User: How does a minibinder cover a site where greasy side chains alternate with charges and open backbone? The target is a Sphingobium general stress protein with an FMN-binding split barrel domain.

Target: MSMLLENLSRKMKEIDFAMLATHSGGGAIGSRLISNNREVDYDGSAWFFTEETTLMVSDFKADPAVNLSYQGKSGLFSRRPFFLAVQGTAMLIRDKDQFETHWTIGLEKWWPQGPQMPGLVLLKVIGERAHYWDGEEEGELLMDGAH

Starting binder: SIYEEGKELMMNLWDAYADGNIDATIEAAEKLIEFFESRDPEIAERLKEFKAKAEKMKEEKLPFKPGYPEFFELYFMLQEIANAVEEFLDELEQ

Here is the predicted structure of the unmutated complex.
């Protein structure tokens, strides 16, 4: 993992929620809040659990292109703004063995029934291009999302 | 200090919300309301609105987790409150 990616990963782990933008049909784009798993490092793919009943799940079937953005502060009272926008591709995974692999104990706060809860789905967002703003520093990272 | 107390109370509210604990979220909001009622009534009013919405979600048994619109609405309110609290506390640092 590159030094830049390691730095972005550390900053992302300080952020509780991300915004996921999806195609909602007819040329429209929808956005919603999604919980960031602060227990795992970002390596170019982000993994989220969600529920089949949420509107965003159907969006991926039509067009898997997404934008995943993180708006944070490094700490609640930090003066150094941090923003990250990740251009990527979403994949829905319903294989329950993969749920067990990506489950961490901290997720029980959202889904107390655990990874085998009916209606649970796993979302993988493969990052392709990230643009970041870290204070006055701005940059871009092209990611090889194949792995 | 008043600064440190206000900061801790705000962090407790944010952490309770981010932990998905609706009871702790309501309790933390009440403590912040008590802190701000005499110090900045406008912030206290925003906190009362936040608390009332969380209480309504609890009464109606609405999902208190990401992916649902009511939880998202609270997140926006929380961000506005946190910004206002930070501005208030910054003015205390002299």
């Amino acid at each position: 993992m590159s030094m830049l990616l390691e730095n972005l990963s550390r900053k992302m782990k300080e952020i509780d929620f991300a915004m996921l933008a999806t195609h909602s049909g007819g040329g429209a784009i929808g956005s919603r809040l999604i919980s960031n798993n602060r227990e795992v490092d970002y390596d170019g793919s982000a993994w989220f659990f969600t529920e089949e009943t949420t509107l965003m799940v159907s969006d991926f079937k039509a067009d898997p292109a997404v934008n995943l953005s993180y708006q944070g502060k490094s700490g609640l009272f930090s003066r150094r703004p941090f923003f990250l926008a990740v251009q990527g591709t979403a994949m829905l995974i319903r294989d329950k063995d993969q749920f067990e692999t990506h489950w961490t104990i901290g997720l029980e706060k959202w889904w107390p029934q655990g990874p085998q809860m009916p209606g649970l789905v796993l979302l993988k967002v493969i990052g392709e291009r990230a643009h970041y703003w870290d204070g006055e520093e701005e940059g871009e990272l092209l990611m090889d999302g194949a792995h | 200090s008043i600064y440190e107390e206000g900061k801790e109370l705000m962090m407790n509210l944010w952490d309770a919300y981010a932990d998905g604990n609706i009871d702790a979220t309501i309790e933390a909001a009440e403590k912040l309301i008590e802190f701000f009622e005499s110090r900045d009534p406008e912030i206290a009013e925003r906190l009362k609105e936040f608390k009332a919405k969380a209480e309504k979600m609890k009464e109606e048994k609405l999902p208190f987790k990401p992916g649902y619109p009511e939880f998202f609405e609270l997140y926006f309110m929380l961000q506005e409150i946190a910004n206002a609290v930070e501005e208030f506390l910054d003015e205390l640092e002299q």

Advisor: It needs both nonpolar packing and well-placed polar partners. The target offers F17, L33 and W110, a loop bearing L76 and F77, and the acids D16 and E51. The binder meets them with helix 1, helix 4 and a loop. All structures and binding outcomes here come from computation, not experiment. Each variant is compared with the template, the best design so far.

User: Does the A18H variant bind the target more tightly than the starting template?

Advisor: No; predicted binding is far weaker. Binder A18, in helix 1, rests against target D16 and F17 and makes a backbone hydrogen bond to target K109. With histidine, the binder cannot be placed reliably. The ring probably needs more room than this spot offers.

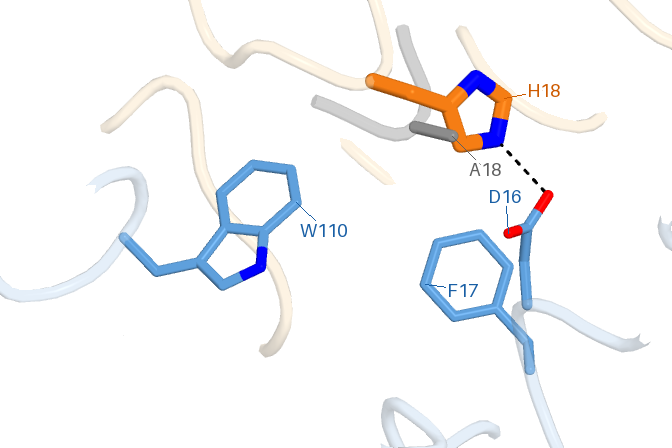
A18H beside target D16, F17 and W110, with the old side chain gray, the new one orange and target residues blue. These views use one predicted model apiece and draw its polar contacts as dashes; the text follows the consensus of the predictions, so the two can differ.

User: If the binder carried A18D, would its binding get stronger?

Advisor: No, it is predicted to weaken sharply, and no dependable binding arrangement emerges. Aspartate would put a negative charge beside target D16 and against the ring of target F17, both likely poor neighbours for it.

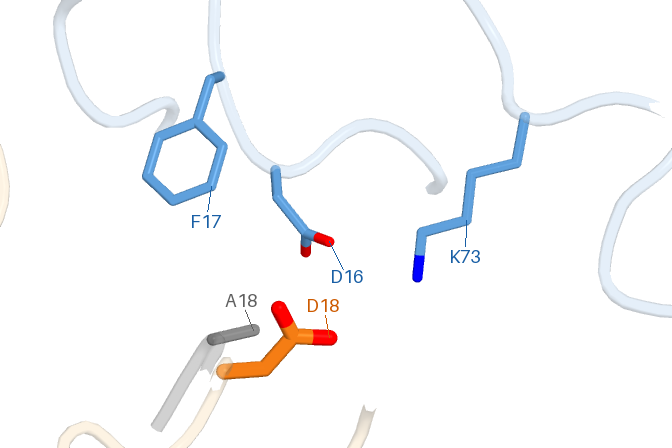
A18D with target D16, F17 and K73.

User: True or false: compared with the template, P66I/Y68E/F72W changes binding very little.

Advisor: False; predicted binding deteriorates greatly. In the binder's loop, P66 nestles among target F17, I34, S35 and W110, and Y68 hydrogen-bonds to target E51. In helix 4, F72 covers target M19 and L33. The variant's placement is uncertain. A looser loop, repulsion between glutamates or an oversized ring could each contribute.

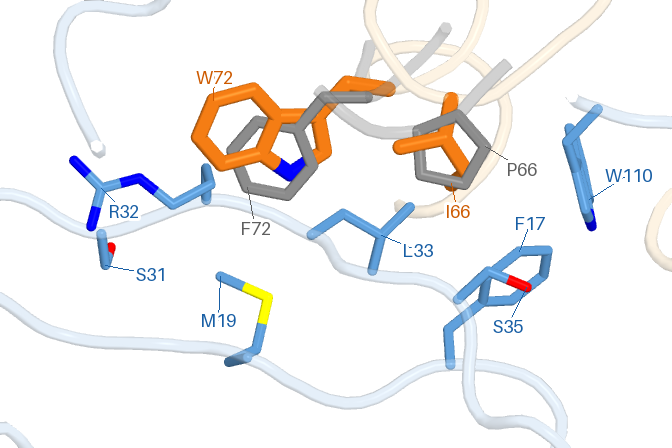
P66I and F72W with target F17, M19, S31, R32, L33, S35 and W110.

User: Classify the F71I variant as affinity-enhancing, affinity-reducing or neutral.

Advisor: Strongly affinity-reducing, by prediction. Binder F71 reaches from helix 4 to target F17, L33 and W110. Isoleucine leaves no convincing complex. It is hydrophobic too, but its short, branched shape probably cannot span that cluster as a flat ring does.

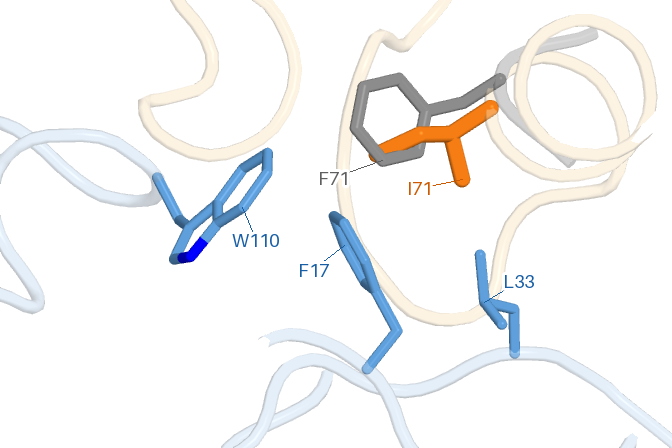
F71I with target F17, L33 and W110.

User: Does K65I leave binding intact?

Advisor: No, it impairs predicted binding. Binder K65, in the loop, forms a salt bridge with target E51, lies along target W110 and hydrogen-bonds to its backbone. Isoleucine touches target W111 instead, while binder G67 gains a backbone hydrogen bond with target L33. These apparently do not repay the loss of lysine's interactions.

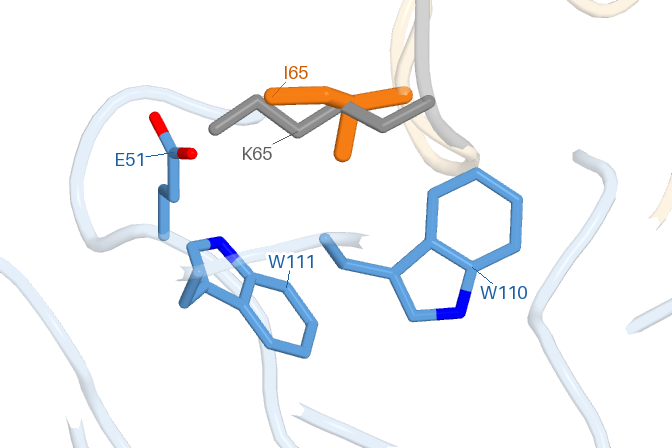
K65I with target E51, W110 and W111.

User: What happens to binding when the binder carries M10Y?

Advisor: It is expected to stay level, so the template keeps M10. This helix 1 position trades contact with target F77 for target L76. Nearby, binder W14 shifts from target L76 to F17, binder E86 shifts from target F77 to G75, and binder V85 reaches target L76. The gains and losses seem to cancel.

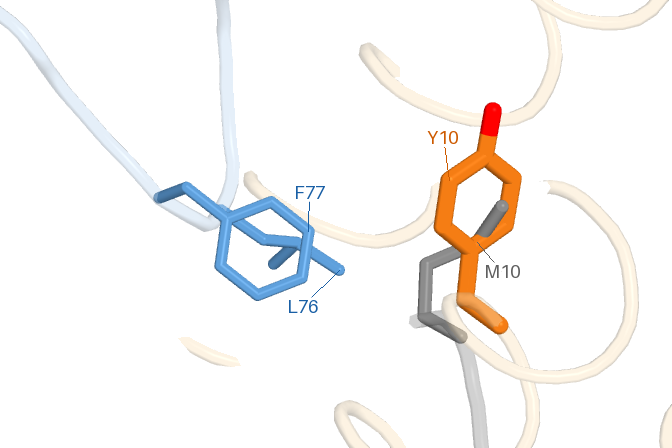
M10Y with target L76 and F77.

User: Does the A18V variant bind more tightly than the template?

Advisor: No; modelled binding is weaker. Valine keeps alanine's contacts with target D16 and F17 and the backbone bond to target K109, so the contacts alone do not explain it. Taken with histidine and aspartate, it suggests there is little room beyond a methyl group. Valine also suits a helix less well.

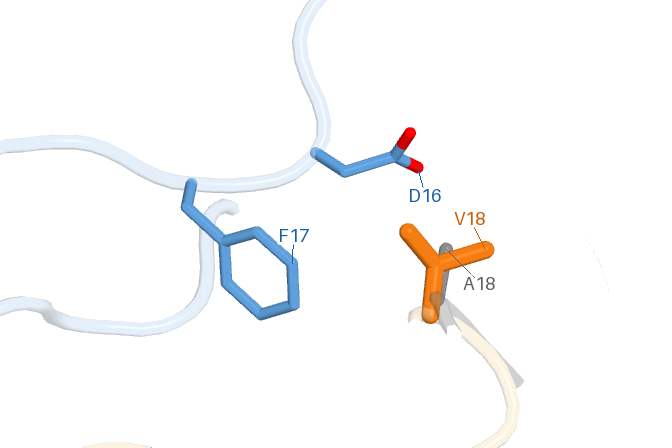
A18V with target D16 and F17.

User: Would F71L make binding stronger?

Advisor: No, it is predicted to weaken instead. Leucine still meets target L33 and W110 but misses target F17. Binder P66 also loses target F17, and binder K65 lets go of target W110, although binder G67 gains a backbone bond with target L33. The ring may support the neighbouring loop as well as filling the cluster.

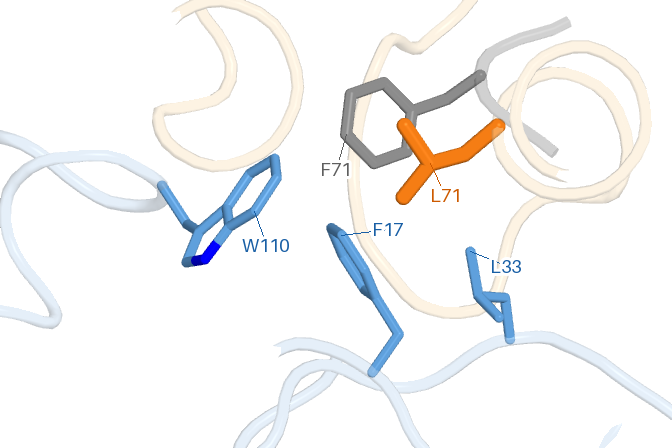
F71L with target F17, L33 and W110.

User: True or false: A18I/K65H/G67M makes little difference to binding.

Advisor: False; computed binding falls steeply, with no trustworthy fit to inspect. The mutations enlarge binder A18, remove the lysine paired with target E51, and add a side chain at loop residue G67, which only grazes target L33 and T54. The first two resemble earlier setbacks, but their shares cannot be separated.

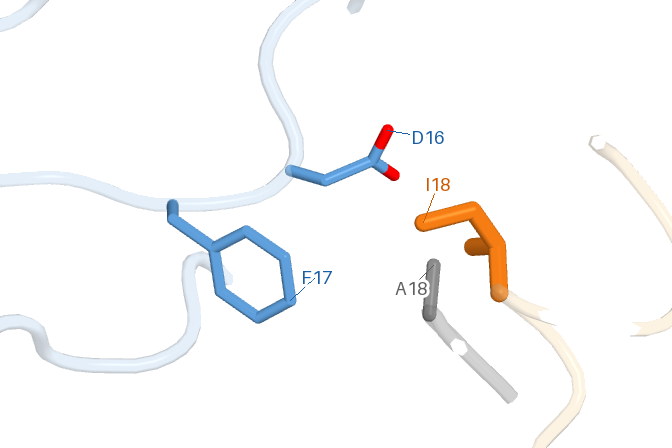
A18I with target D16 and F17.

User: Is M10A/F71Y/D90E affinity-enhancing, affinity-reducing or neutral?

Advisor: Affinity-reducing, in the prediction. Binder A10 gives up methionine's contact with target F77, while binder Y71 retains target F17, L33 and W110. Position 90, in helix 4, has no lasting target contact either way, and binder W14 gains target F17. Lost methionine packing or a hydroxyl in greasy surroundings could be responsible; neither is isolated.

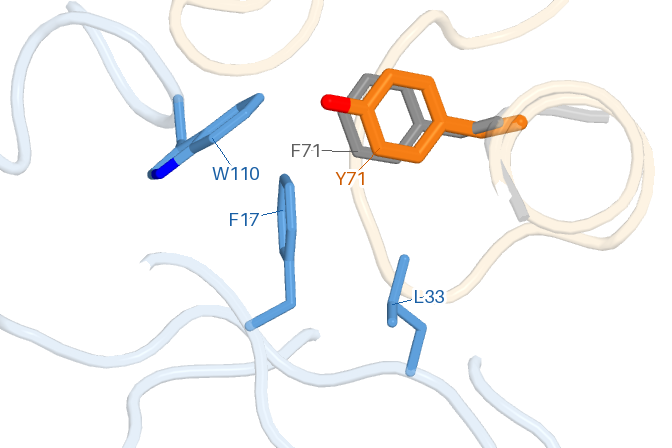
F71Y with target F17, L33 and W110.

User: Does Y68I leave binding intact?

Advisor: Yes, predicted binding is essentially untouched, and the template stays. Isoleucine loses tyrosine's hydrogen bond and packing with target E51. Binder K65 also loses its bond to the target W110 backbone, and binder E86 moves from target F77 to G75. Tyrosine's bond may be worth little because water can replace it.

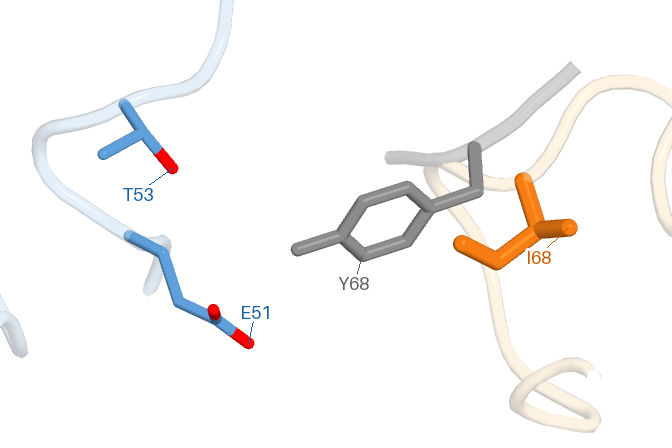
Y68I with target E51 and T53.

User: What happens to binding with A82V?

Advisor: It is expected to improve, and this variant becomes the template. Binder A82, in helix 4, only brushes target L76. Valine reaches both G75 and L76 of the target, and binder E86 gains target G75. The added methyl groups plausibly fill a gap against this loop.

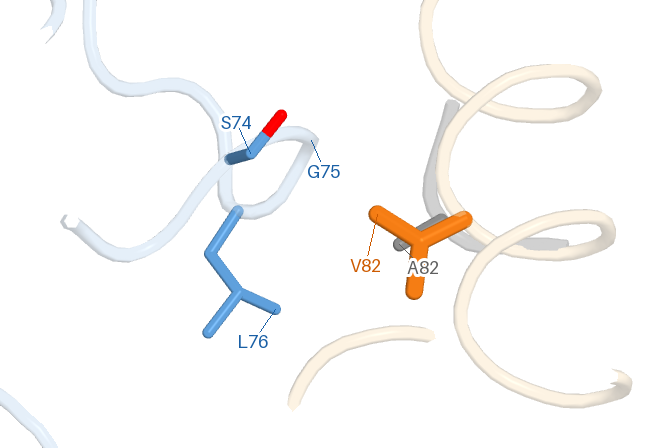
A82V with target S74, G75 and L76.

User: Does the K7R variant bind more tightly than this new template?

Advisor: No, predicted binding is essentially unchanged, so K7 stays. Either side chain extends from helix 1 to lie against target F77, suggesting that a long stem serves whichever charged tip it carries. Binder E86 gains target L76, while binder L89 loses target F77.

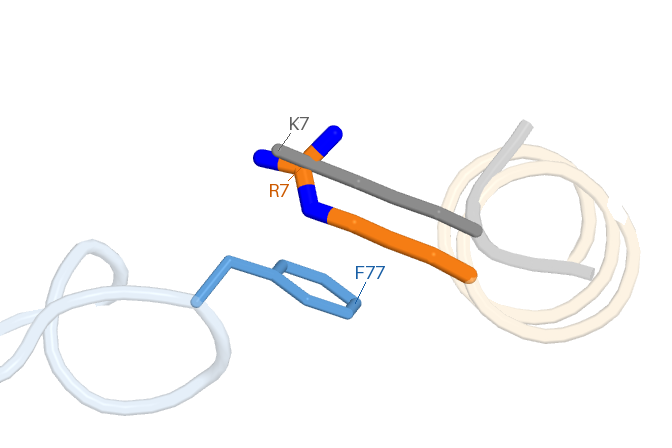
K7R with target F77.

User: If the binder carried W14Y, would binding get stronger?

Advisor: No, it is predicted to stay about the same, and W14 remains. Tyrosine preserves the hydrogen bond from helix 1 to target D16, and leans on target D16, K73 and F77 in place of L76. Binder K7 and M10 pick up target L76 as V82 loses it, and binder K7 and L89 lose target F77. Either aromatic hydrogen-bond donor seems adequate.

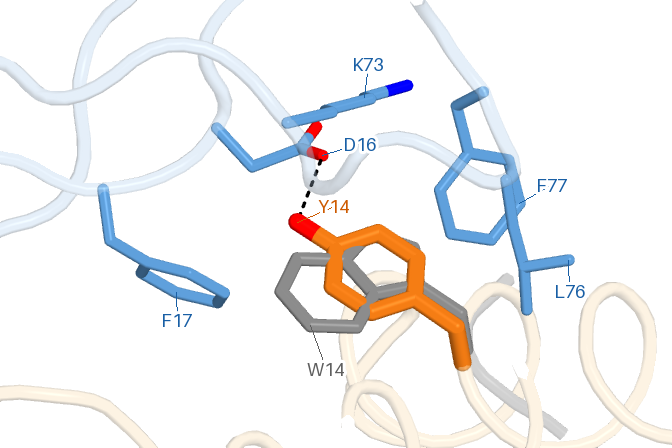
W14Y with target D16, F17, K73, L76 and F77.

User: True or false: Y17F/F72D/Q79R changes binding very little.

Advisor: False; predicted binding improves, and all three mutations join the template. Binder position 17, in helix 1, still meets target F17 without its hydroxyl. Binder D72 gives up the ring's contact with target M19, but stays against target L33 and hydrogen-bonds to its backbone. In helix 4, binder R79 skims target Q71, G72 and S74, where glutamine has no consistent contact. Binder P66 gains target L33, while binder Y68 loosens its contacts around target E51, T53 and T54. A carboxylate satisfying a backbone NH is an attractive explanation, but no mutation earns the credit alone.

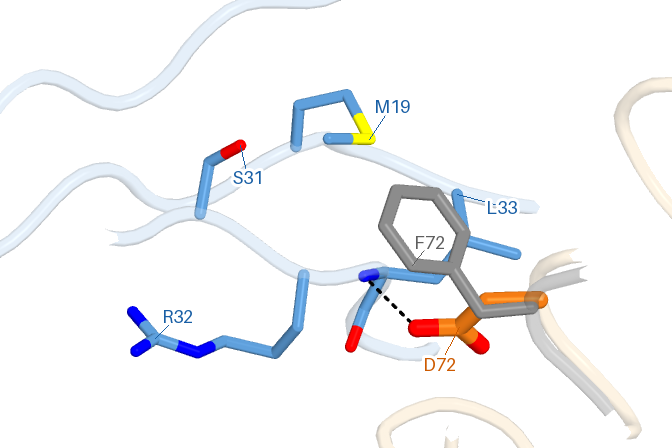
F72D with target M19, S31, R32 and L33.

User: Classify V82A as affinity-enhancing, affinity-reducing or neutral.

Advisor: Affinity-enhancing, as modelled, so alanine returns to the template. Valine presses on target L76, whereas alanine only grazes target G75 and L76. However, binder R79 now settles against target L76, and binder W14 gains target F17. Valine may help when binder position 79 offers the loop nothing, yet get in the way once arginine is there.

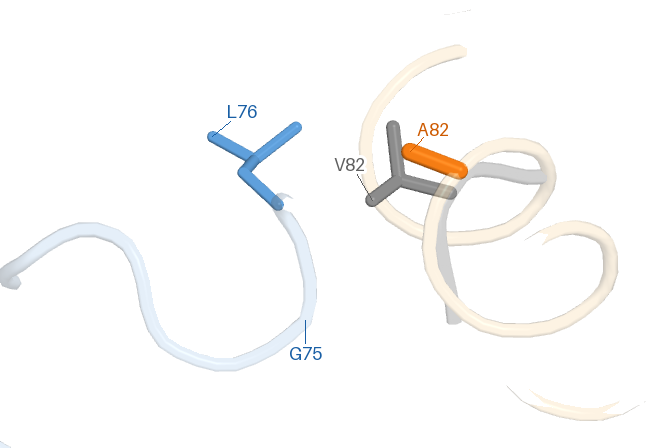
V82A with target G75 and L76.

User: Does A18L/K65E/R79E leave binding intact?

Advisor: No, it severely impairs predicted binding and is not kept. In the template, binder R79 touches target L76 and donates hydrogen bonds to the backbone of target G72 and S74, which glutamate cannot do. Binder E65 would face the like charge of target E51, and binder L18 would probably crowd target D16 and F17. With no reliable complex, these remain inferences.

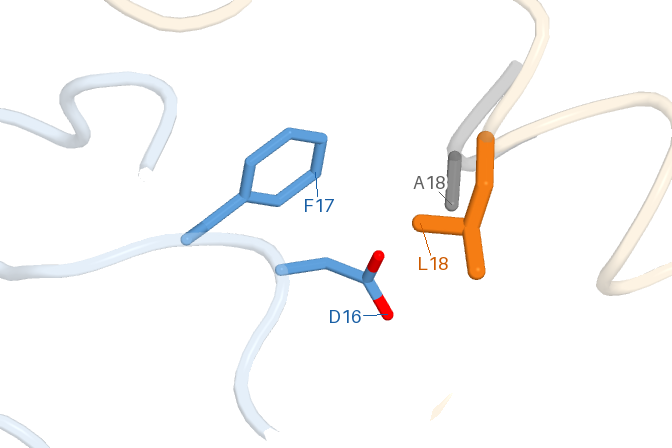
A18L with target D16 and F17.

User: Which design is best overall?

Advisor: The starting binder with Y17F/F72D/Q79R. Its predicted binding is far better than the start's, and its interface is modelled with confidence.

Final binder: SIYEEGKELMMNLWDAFADGNIDATIEAAEKLIEFFESRDPEIAERLKEFKAKAEKMKEEKLPFKPGYPEFDELYFMLREIANAVEEFLDELEQ

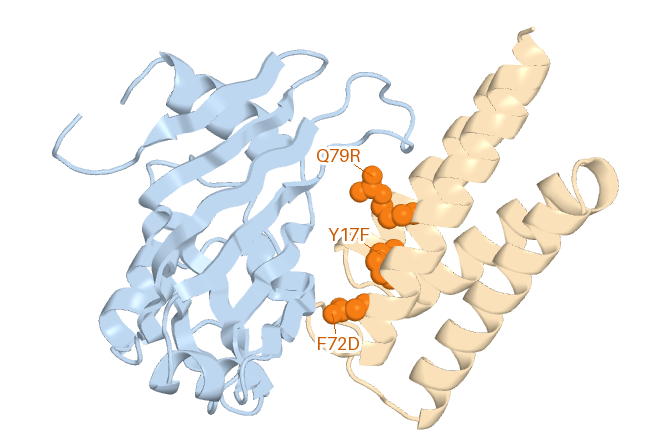
The final complex, with the target pale blue, the binder pale orange and the side chains of Y17F/F72D/Q79R as orange spheres.

User: What does this target want from a binder?

Advisor: The predictions favor a closely fitted core over target F17, L33 and W110. On the binder, that means phenylalanine at 71, alanine at 18, and lysine at 65 to reach target E51. Binder P66, F17 and Y75 complete the packing, though none is tested alone.

They also favor a combination that offers polar partners to the target's backbone: binder D72 for target L33, and binder R79 for target G72 and S74. With that combination, alanine is preferred to valine at binder position 82. Binder positions 7, 10 and 14, facing target L76 and F77, accept other long or aromatic side chains, and position 68 can do without its tyrosine.

The predictions argue against bulk or charge at binder position 18, branched aliphatic side chains at 71, and removing the positive charge at 65.